# Nanobody substitutions against an archaeal DUF83 protein

The target is a DUF83 domain-containing protein from Archaea. Its binding site combines hydrophobic side chains on β-strands with acidic residues on those strands and nearby loops.

Target sequence: MKREIISDIYDMIRKGIENYRAATDVVTKTDIYDIIEDTFNSLLKVEDDAISVEEVSRCLREAYFERKSPMERTQKQMLEVIIQRGILNTFAKPVRGEVSIESSDDNYGKNVKIRLVGTADRVEDDCVVMFRIVKELPEIPYAEHFMQMNAYLHIFNKEEGVIAYFDNDGNEVEFIVPKNEALYKETIRRVRILHTLLKNGVVPVVEPSNMCSTCPYNELCYYPSEDKERIGFWSRGRWSELRKQGSREEKVW

Starting nanobody (VHH): EVKLVESGGGLVQPGGSLRLSCAASGRTSSLKSIGWYRQTPGKQRDLVAGIVQDRLLIHGDSVKGRFTISRDNTKNTVYLQMNSLKPEDTAVYYCAASHKLFFLDGKIDYWGQGTQVTVSS

Co-folded model of the target and the binder:
């Protein structure tokens, strides 16, 4: 995405606030902050009885803390998310989808149904599309986005997805990603784990990965040196193994 | 440079069919998407259908099930088969192409001159 487009959006918001204040005496600082907060919360809201694609595509501990002990965000942090979504929505036609995932209740032999929910940026006849704004264009899809796309491919019953990345300078790169059954089985497992741990109030085990360096819950996430030997999905070996299981001989990325 | 030339427009009665063609010439090997937009007077151009990376099909919601986009595998010609035409399908139809995978109006690098489709009794 071009730098001038992002700068134009910032200028548009600034001018819109100025024009609104000039047209009415009722717009206050509090009113604008309430709008920002309400908008941000509506973008991130997940129903209490569902698990989101985004939650299971990143660290489960991060997802747990976001539900049980959410970090407070500054107005600037919220606005940055809102602006990025607004930019992406010029290209997107968001489609919400869900699937029911069965999980057994061992005590009574009954199946419990868990809703896995998510919103794709576009769902086309032959593919699902994701848009992301990133600081650095990747050479292959970022792992969390590949996992998100695979979940969407199963939710929307498509065989291929397109992940489009934009940087702040207007450069872009796109990838075609095939459906991966092994990764989807892992997604289902993670949904069941997170659901159970949220219900029981038990913090998930650590999942050491490159995501930890930018995790907002880094200080809450106690990480003793011995725990680096624990098996988390995002450990390099497990991710790489499952990714390869679903790949064709000819790579699409 | 890529040139796009449309053909096949015309007048048709409601319920009828038309087939539009778009011949692409020039440096077409770098194109990642090609397809069709349409425009009624005073309105923005709307996506009708597209082919991404020579195989992934996209159709606009208002034409799903009625219009089919296809291509000739050995040539740079793209077709739009329009069936069950309605008066609201009346528009100028433009062939469009891009060097990007996703078929977005703001990302269209090349436009044809357009061909008129009129659906009226």
């Amino acid at each position: 995405m071009k730098r001038e487009i992002i700068s134009d959006i910032y200028d548009m918001i600034r001018k819109g606030i100025e024009n609104y204040r000039a047209a009415t005496d009722v717009v206050t600082k509090t009113d604008i902050y309430d709008i920002i907060e309400d908008t941000f919360n509506s973008l991130l809201k997940v129903e209490d009885d569902a698990i989101s694609v985004e939650e299971v595509s990143r660290c489960l501990r991060e997802a747990y803390f976001e539900r049980k002990s959410p970090m407070e965000r500054t107005q600037k942090q919220m606005l940055e998310v809102i602006i990025q979504r607004g930019i992406l929505n010029t290209f997107a036609k968001p489609v919400r989808g869900e699937v029911s995932i069965e999980s057994s209740d061992d005590n009574y032999g009954k199946n419990v149904k868990i809703r896995l929910v998510g919103t794709a940026d576009r769902v086309e006849d032959d593919c699902v599309v994701m848009f992301r704004i990133v600081k650095e264009l990747p050479e292959i899809p970022y792992a969390e986005h590949f996992m998100q796309m695979n979940a969407y491919l199963h939710i929307f019953n498509k065989e291929e997805g397109v992940i489009a990345y934009f940087d702040n300078d207007g450069n872009e790169v796109e990838f075609i990603v095939p459906k991966n059954e092994a990764l989807y089985k892992e997604t289902i497992r993670r949904v069941r784990i997170l659901h159970t741990l949220l219900k029981n109030g038990v913090v998930p085990v650590v999942e050491p990965s490159n995501m930890c360096s930018t995790c907002p819950y880094n200080e809450l996430c106690y990480y003793p040196s011995e725990d680096k030997e624990r098996i988390g999905f995002w450990s390099r070996g497990r991710w790489s193994e499952l990714r390869k299981q679903g790949s064709r001989e000819e790579k699409v990325w | 440079e890529v040139k796009l030339v449309e053909s096949g427009g015309g007048l048709v009665q409601p319920g009828g069919s038309l087939r539009l063609s778009c011949a692409a010439s020039g440096r077409t090997s770098s194109l990642k998407s090609i397809g069709w937009y349409r425009q009624t007077p005073g309105k923005q151009r709307d996506l009708v259908a597209g082919i991404v990376q020579d195989r992934l099909l996209i159709h606009g919601d208002s034409v799903k099930g009625r219009f089919t986009i296809s291509r000739d595998n050995t040539k740079n010609t793209v077709y739009l088969q329009m069936n069950s035409l309605k008066p609201e399908d009346t528009a100028v139809y433009y062939c469009a192409a891009s060097h990007k995978l996703f078929f977005l109006d703001g990302k269209i690098d090349y436009w044809g001159q357009g061909t008129q489709v009129t659906v009226s009794s």

All structures and binding effects here are predictions from computer-modelled interfaces, not measurements. Numbering is sequential along each chain and follows no antibody scheme.

The starting nanobody meets the target mainly through CDR2 and CDR3. Each design is made from the incumbent, the best design so far, and compared with it. Substitutions are always in the binder.

## H59Y

H59Y, in CDR2, has a negative predicted effect. H59 lies against target D125 and hydrogen-bonds to it through both side chain and backbone. The tyrosine design has no reliably modelled binding position, perhaps because the larger ring cannot reproduce that geometry.

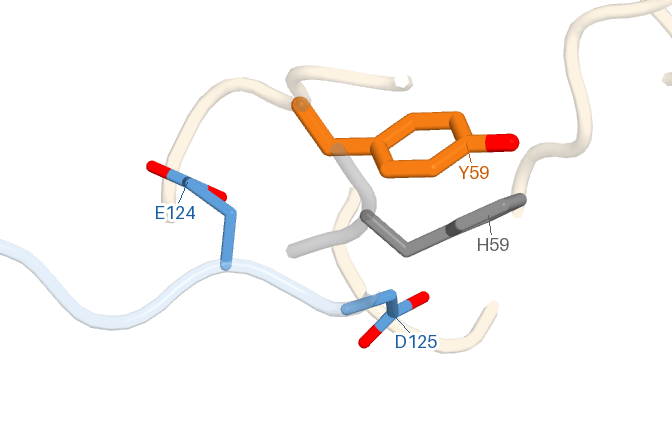
H59Y beside target E124 and D125, with the old side chain in gray, the new one in orange and target residues in blue. These views use one predicted model apiece and draw its polar contacts as dashes; the text goes by what most predictions agree on, which may be fewer bonds.

## L56R

Predicted affinity decreases with L56R in CDR2. The leucine rests on target D126 and E160, acids that might seem to invite arginine. Yet the variant's placement is uncertain, suggesting that nonpolar packing matters more here than opposite charge.

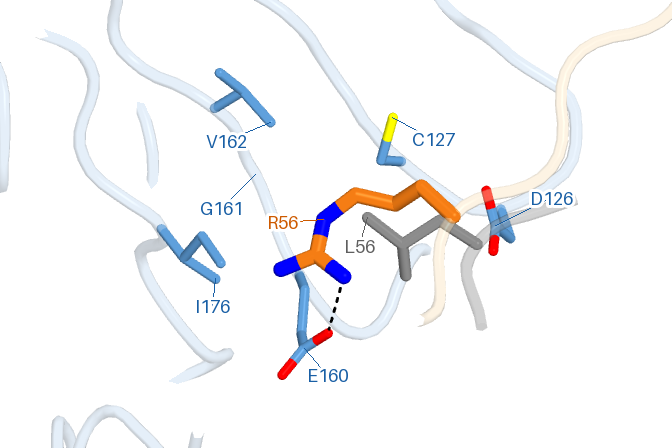
L56R among target D126, C127, E160, V162 and I176.

## H59W

With H59W in CDR2, the predicted effect is negative. Tryptophan retains a ring NH, but no dependable complex emerges to show it replacing histidine's bonds to target D125. The indole may be too bulky beside this loop.

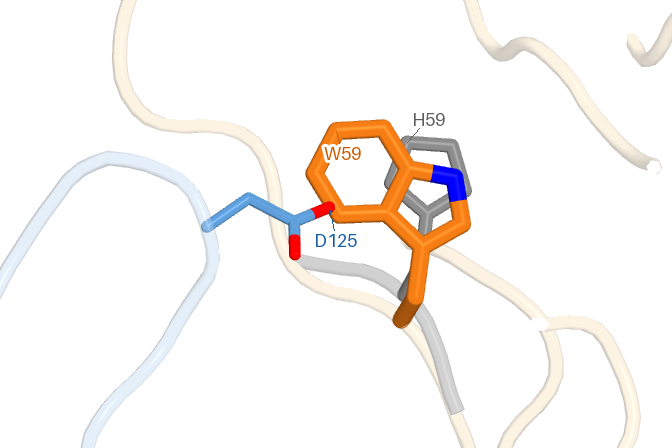
H59W laid onto the incumbent's pose, beside target D125.

## R55F

R55F, in CDR2, decreases predicted affinity. R55 forms a salt bridge with target E160, which an uncharged phenyl ring cannot do. That loss may be why the model fails to settle on a binding mode.

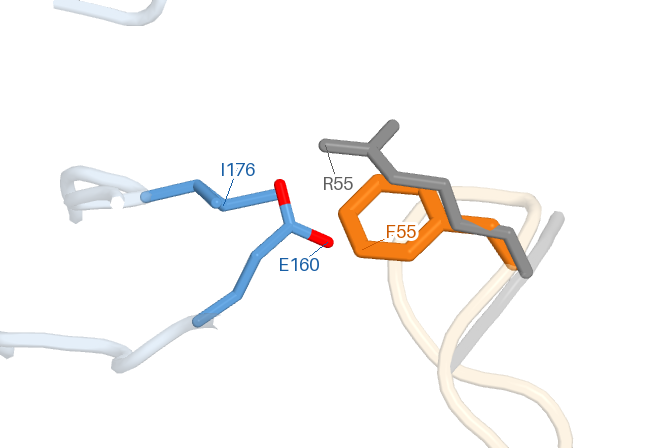
R55F overlaid on the incumbent's pose, with target E160 and I176.

## K100W+K107Y

The CDR3 pair K100W+K107Y has a negative predicted effect. Both lysines form salt bridges with target E172, and K100 also presses against it. The aromatic design cannot be placed with confidence. Loss of positive charge is a plausible cause, though the substitutions cannot be judged separately.

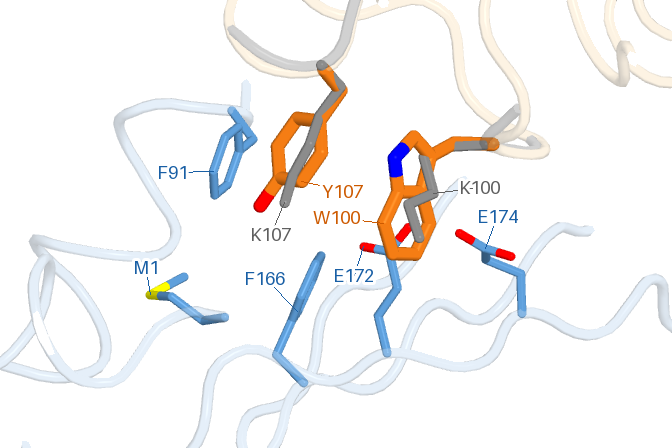
K100W+K107Y superimposed on the incumbent's pose, near target F166, E172 and E174.

## L101N

For L101N, in CDR3, predicted affinity decreases. L101 lies across target E174 and I176, whereas the asparagine design gives no trustworthy contacts. A shorter, polar amide probably covers this strand surface less well.

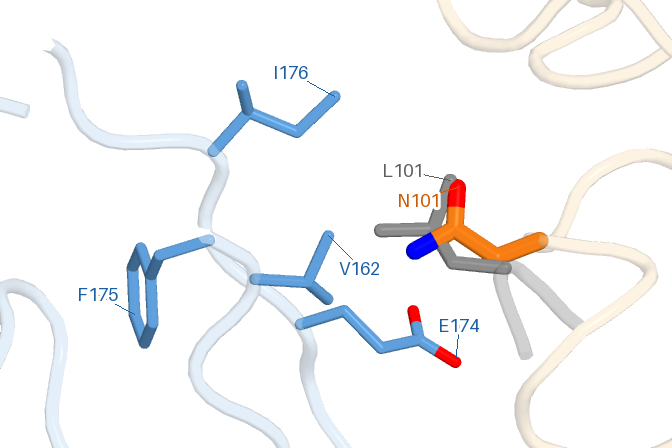
L101N with target V162, E174, F175 and I176.

## R55Y

The predicted effect of R55Y in CDR2 is negative. Arginine's salt bridge to target E160 is removed, and the binder's orientation becomes uncertain. Together with R55F, this suggests that an aromatic ring, even with a hydroxyl, is a poor replacement for the charge.

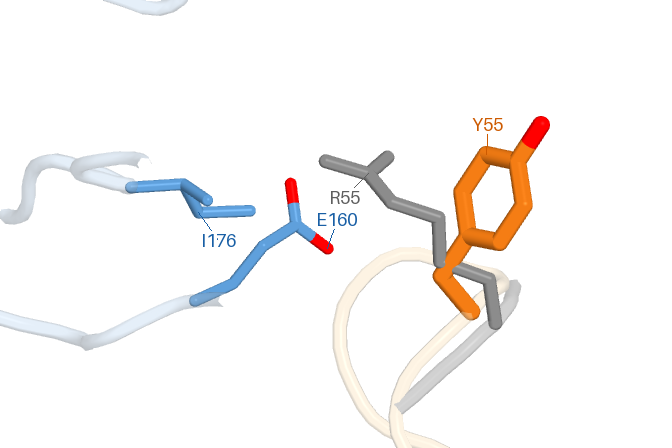
R55Y laid onto the incumbent's pose, near target E160 and I176.

## H59F

H59F in CDR2 decreases predicted affinity, leaving the starting design as the incumbent. Phenylalanine's side chain cannot hydrogen-bond to target D125, and no convincing complex is modelled. Since tyrosine and tryptophan also lose, histidine's combination of compactness and polarity appears to matter.

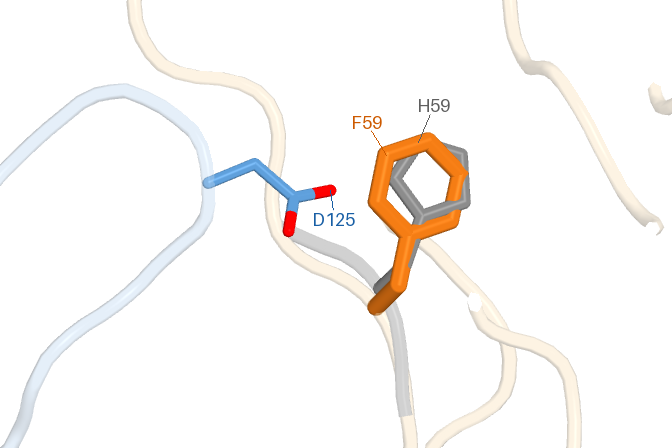
H59F overlaid on the incumbent's pose, next to target D125.

## F102L

With F102L in CDR3, predicted affinity increases greatly, and this design becomes the incumbent. F102 contacts target R122, V129 and F131. L102 instead sits against F131 and A164 and makes a backbone hydrogen bond to target E174. Elsewhere, binder K32 gains a salt bridge with target E250. The smaller, still hydrophobic leucine may let the loop settle closer to the strands.

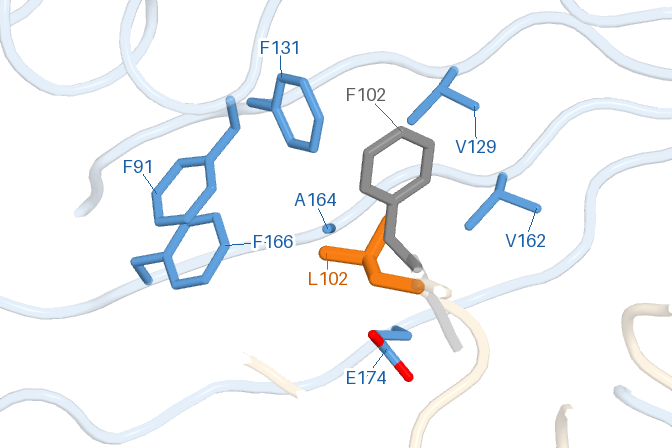
F102L among target V129, F131, V162, A164 and E174.

## L56M+K107R

L56M+K107R, spanning CDR2 and CDR3, has a positive predicted effect, and both substitutions are carried forward. M56 keeps leucine's contacts with target D126 and E160 and adds C127 and I176. R107 gives up lysine's packing against target F166 and E172, but forms salt bridges with E174 as well as E172.

Binder L102 also gains target V129 and V162, while binder K32 loses its bridge to E250 and binder K100 its contact with E174. Methionine's flexible reach and arginine's broad charged group could each help, but neither is tested alone.

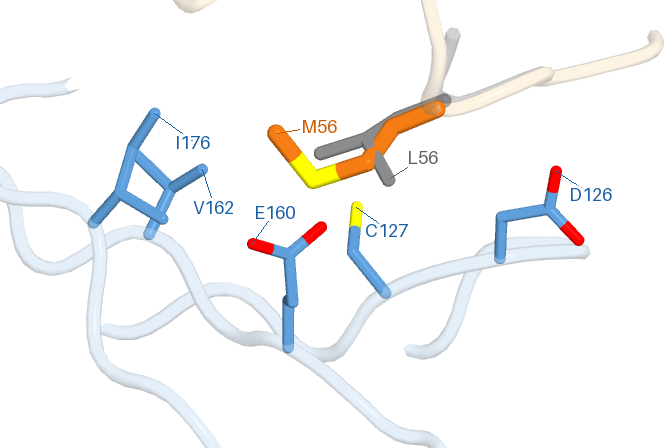
L56M with target D126, C127, E160, V162 and I176.

## S29F+S33I

Predicted affinity decreases sharply with S29F+S33I in CDR1. Neither serine touches the target consistently, and the variant has no well-defined placement, so contacts do not explain the result. Larger hydrophobic side chains might disturb the loop's shape.

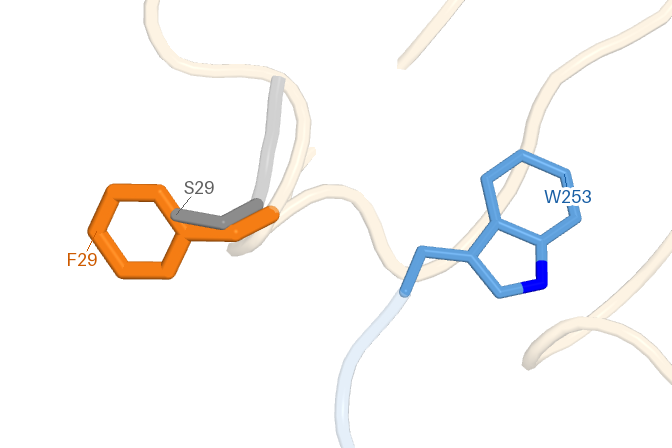
S29F superimposed on the incumbent's pose, with target W253.

## L57S+I58F

In CDR2, L57S+I58F has a negative predicted effect. L57 leans on target D126 and pairs with it backbone to backbone. S57 still hydrogen-bonds to D126 but loses both that pairing and the packing. F58 keeps isoleucine's contact with target E124 and adds D125. The losses at position 57 may outweigh this gain, although either substitution could be responsible.

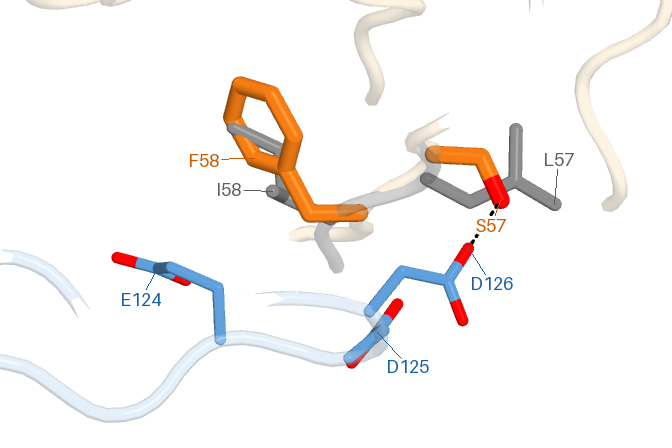
L57S+I58F along target E124, D125 and D126.

## I51V+L102P

The predicted effect of I51V+L102P is strongly negative. I51, in CDR2, has no persistent target contact. L102, in CDR3, touches target V129, F131, V162 and A164 and makes a backbone hydrogen bond to E174. The variant cannot be positioned reliably. Proline, which restricts the backbone and lacks an amide hydrogen, is the likelier cause, but I51V may contribute.

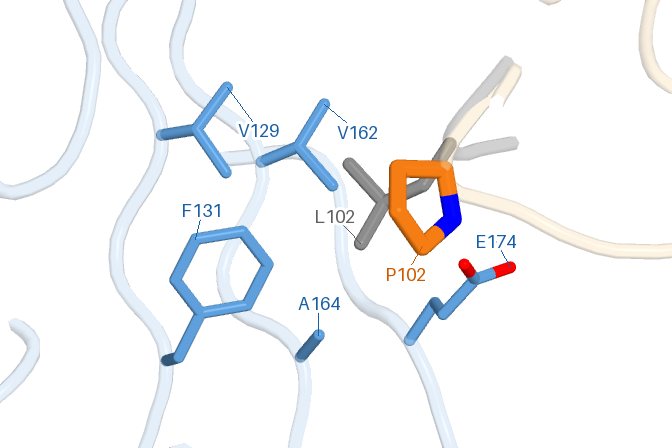
L102P laid onto the incumbent's pose, among target V129, F131, V162, A164 and E174.

## Q53R

Q53R, in CDR2, leaves predicted affinity essentially unchanged, so the incumbent stays. Arginine keeps glutamine's contact with target I176 and adds packing and a salt bridge with E250, while binder K100 regains target E174. The new bridge may bring little because desolvating its charges and ordering a loop offset the attraction.

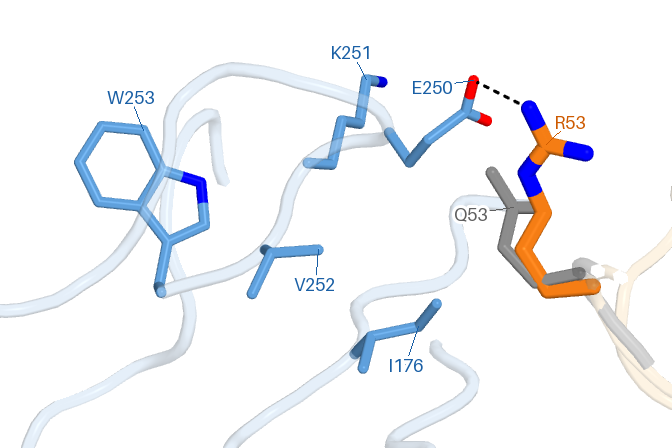
Q53R near target I176, E250, V252 and W253.

## L104Y

L104Y in CDR3 increases predicted affinity and is kept. In the incumbent, L104 rests on target F131. Y104 retains that contact, extends to target R122 and E124, and hydrogen-bonds to E124. Binder M56 also gains target V162, while binder K100 loses its salt bridge with E172. Tyrosine seems suited to this boundary, offering a ring to the nonpolar surface and a hydroxyl to the acid.

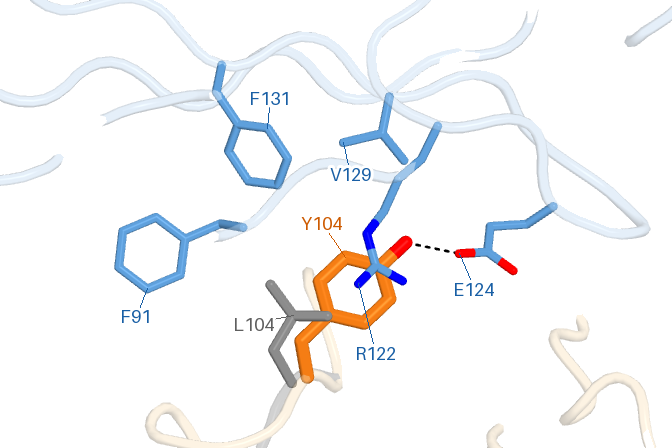
L104Y with target F91, R122, E124, V129 and F131.

## L56M+F102L+L104Y+K107R

The best design of the series carries L56M+F102L+L104Y+K107R. Its predicted affinity is far higher than that of the start, and its interface is modelled with confidence.

Final sequence: EVKLVESGGGLVQPGGSLRLSCAASGRTSSLKSIGWYRQTPGKQRDLVAGIVQDRMLIHGDSVKGRFTISRDNTKNTVYLQMNSLKPEDTAVYYCAASHKLLFYDGRIDYWGQGTQVTVSS

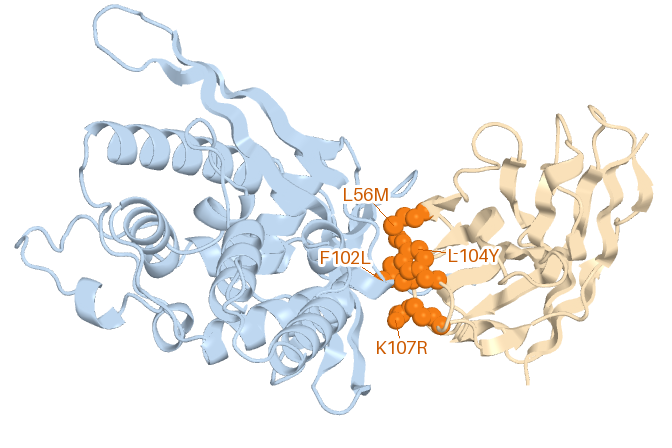
The whole final complex, with the target in pale blue, the binder in pale orange and side chains that differ from the start as orange spheres.

## What the target wants from a binder

In CDR3, the predictions favor moderately sized hydrophobic side chains over the target's strands. Binder L101 and L102 together cover target V129, F131, V162 and I176, and both make backbone hydrogen bonds to E174. Leucine at 102 gives the largest predicted gain. Tyrosine is favored at 104, where target F131 meets R122 and E124.

Around this patch, the predictions favor partners for the target's acids: binder R55 for E160 and E250, R107 for E172 and E174, and H59 and framework K64 for D125. Binder L57 and I58 hold CDR2 against the target's E124–D126 loop. Position 56 appears to prefer a nonpolar chain, with methionine supported only in combination with R107.

The predictions disfavor aromatic replacements at binder positions 55 and 59, arginine at 56 and asparagine at 101. They also disfavor the pairs K100W+K107Y and L57S+I58F, and especially S29F+S33I and I51V+L102P. Although the site is acidic, an extra salt bridge need not increase predicted affinity, as Q53R shows.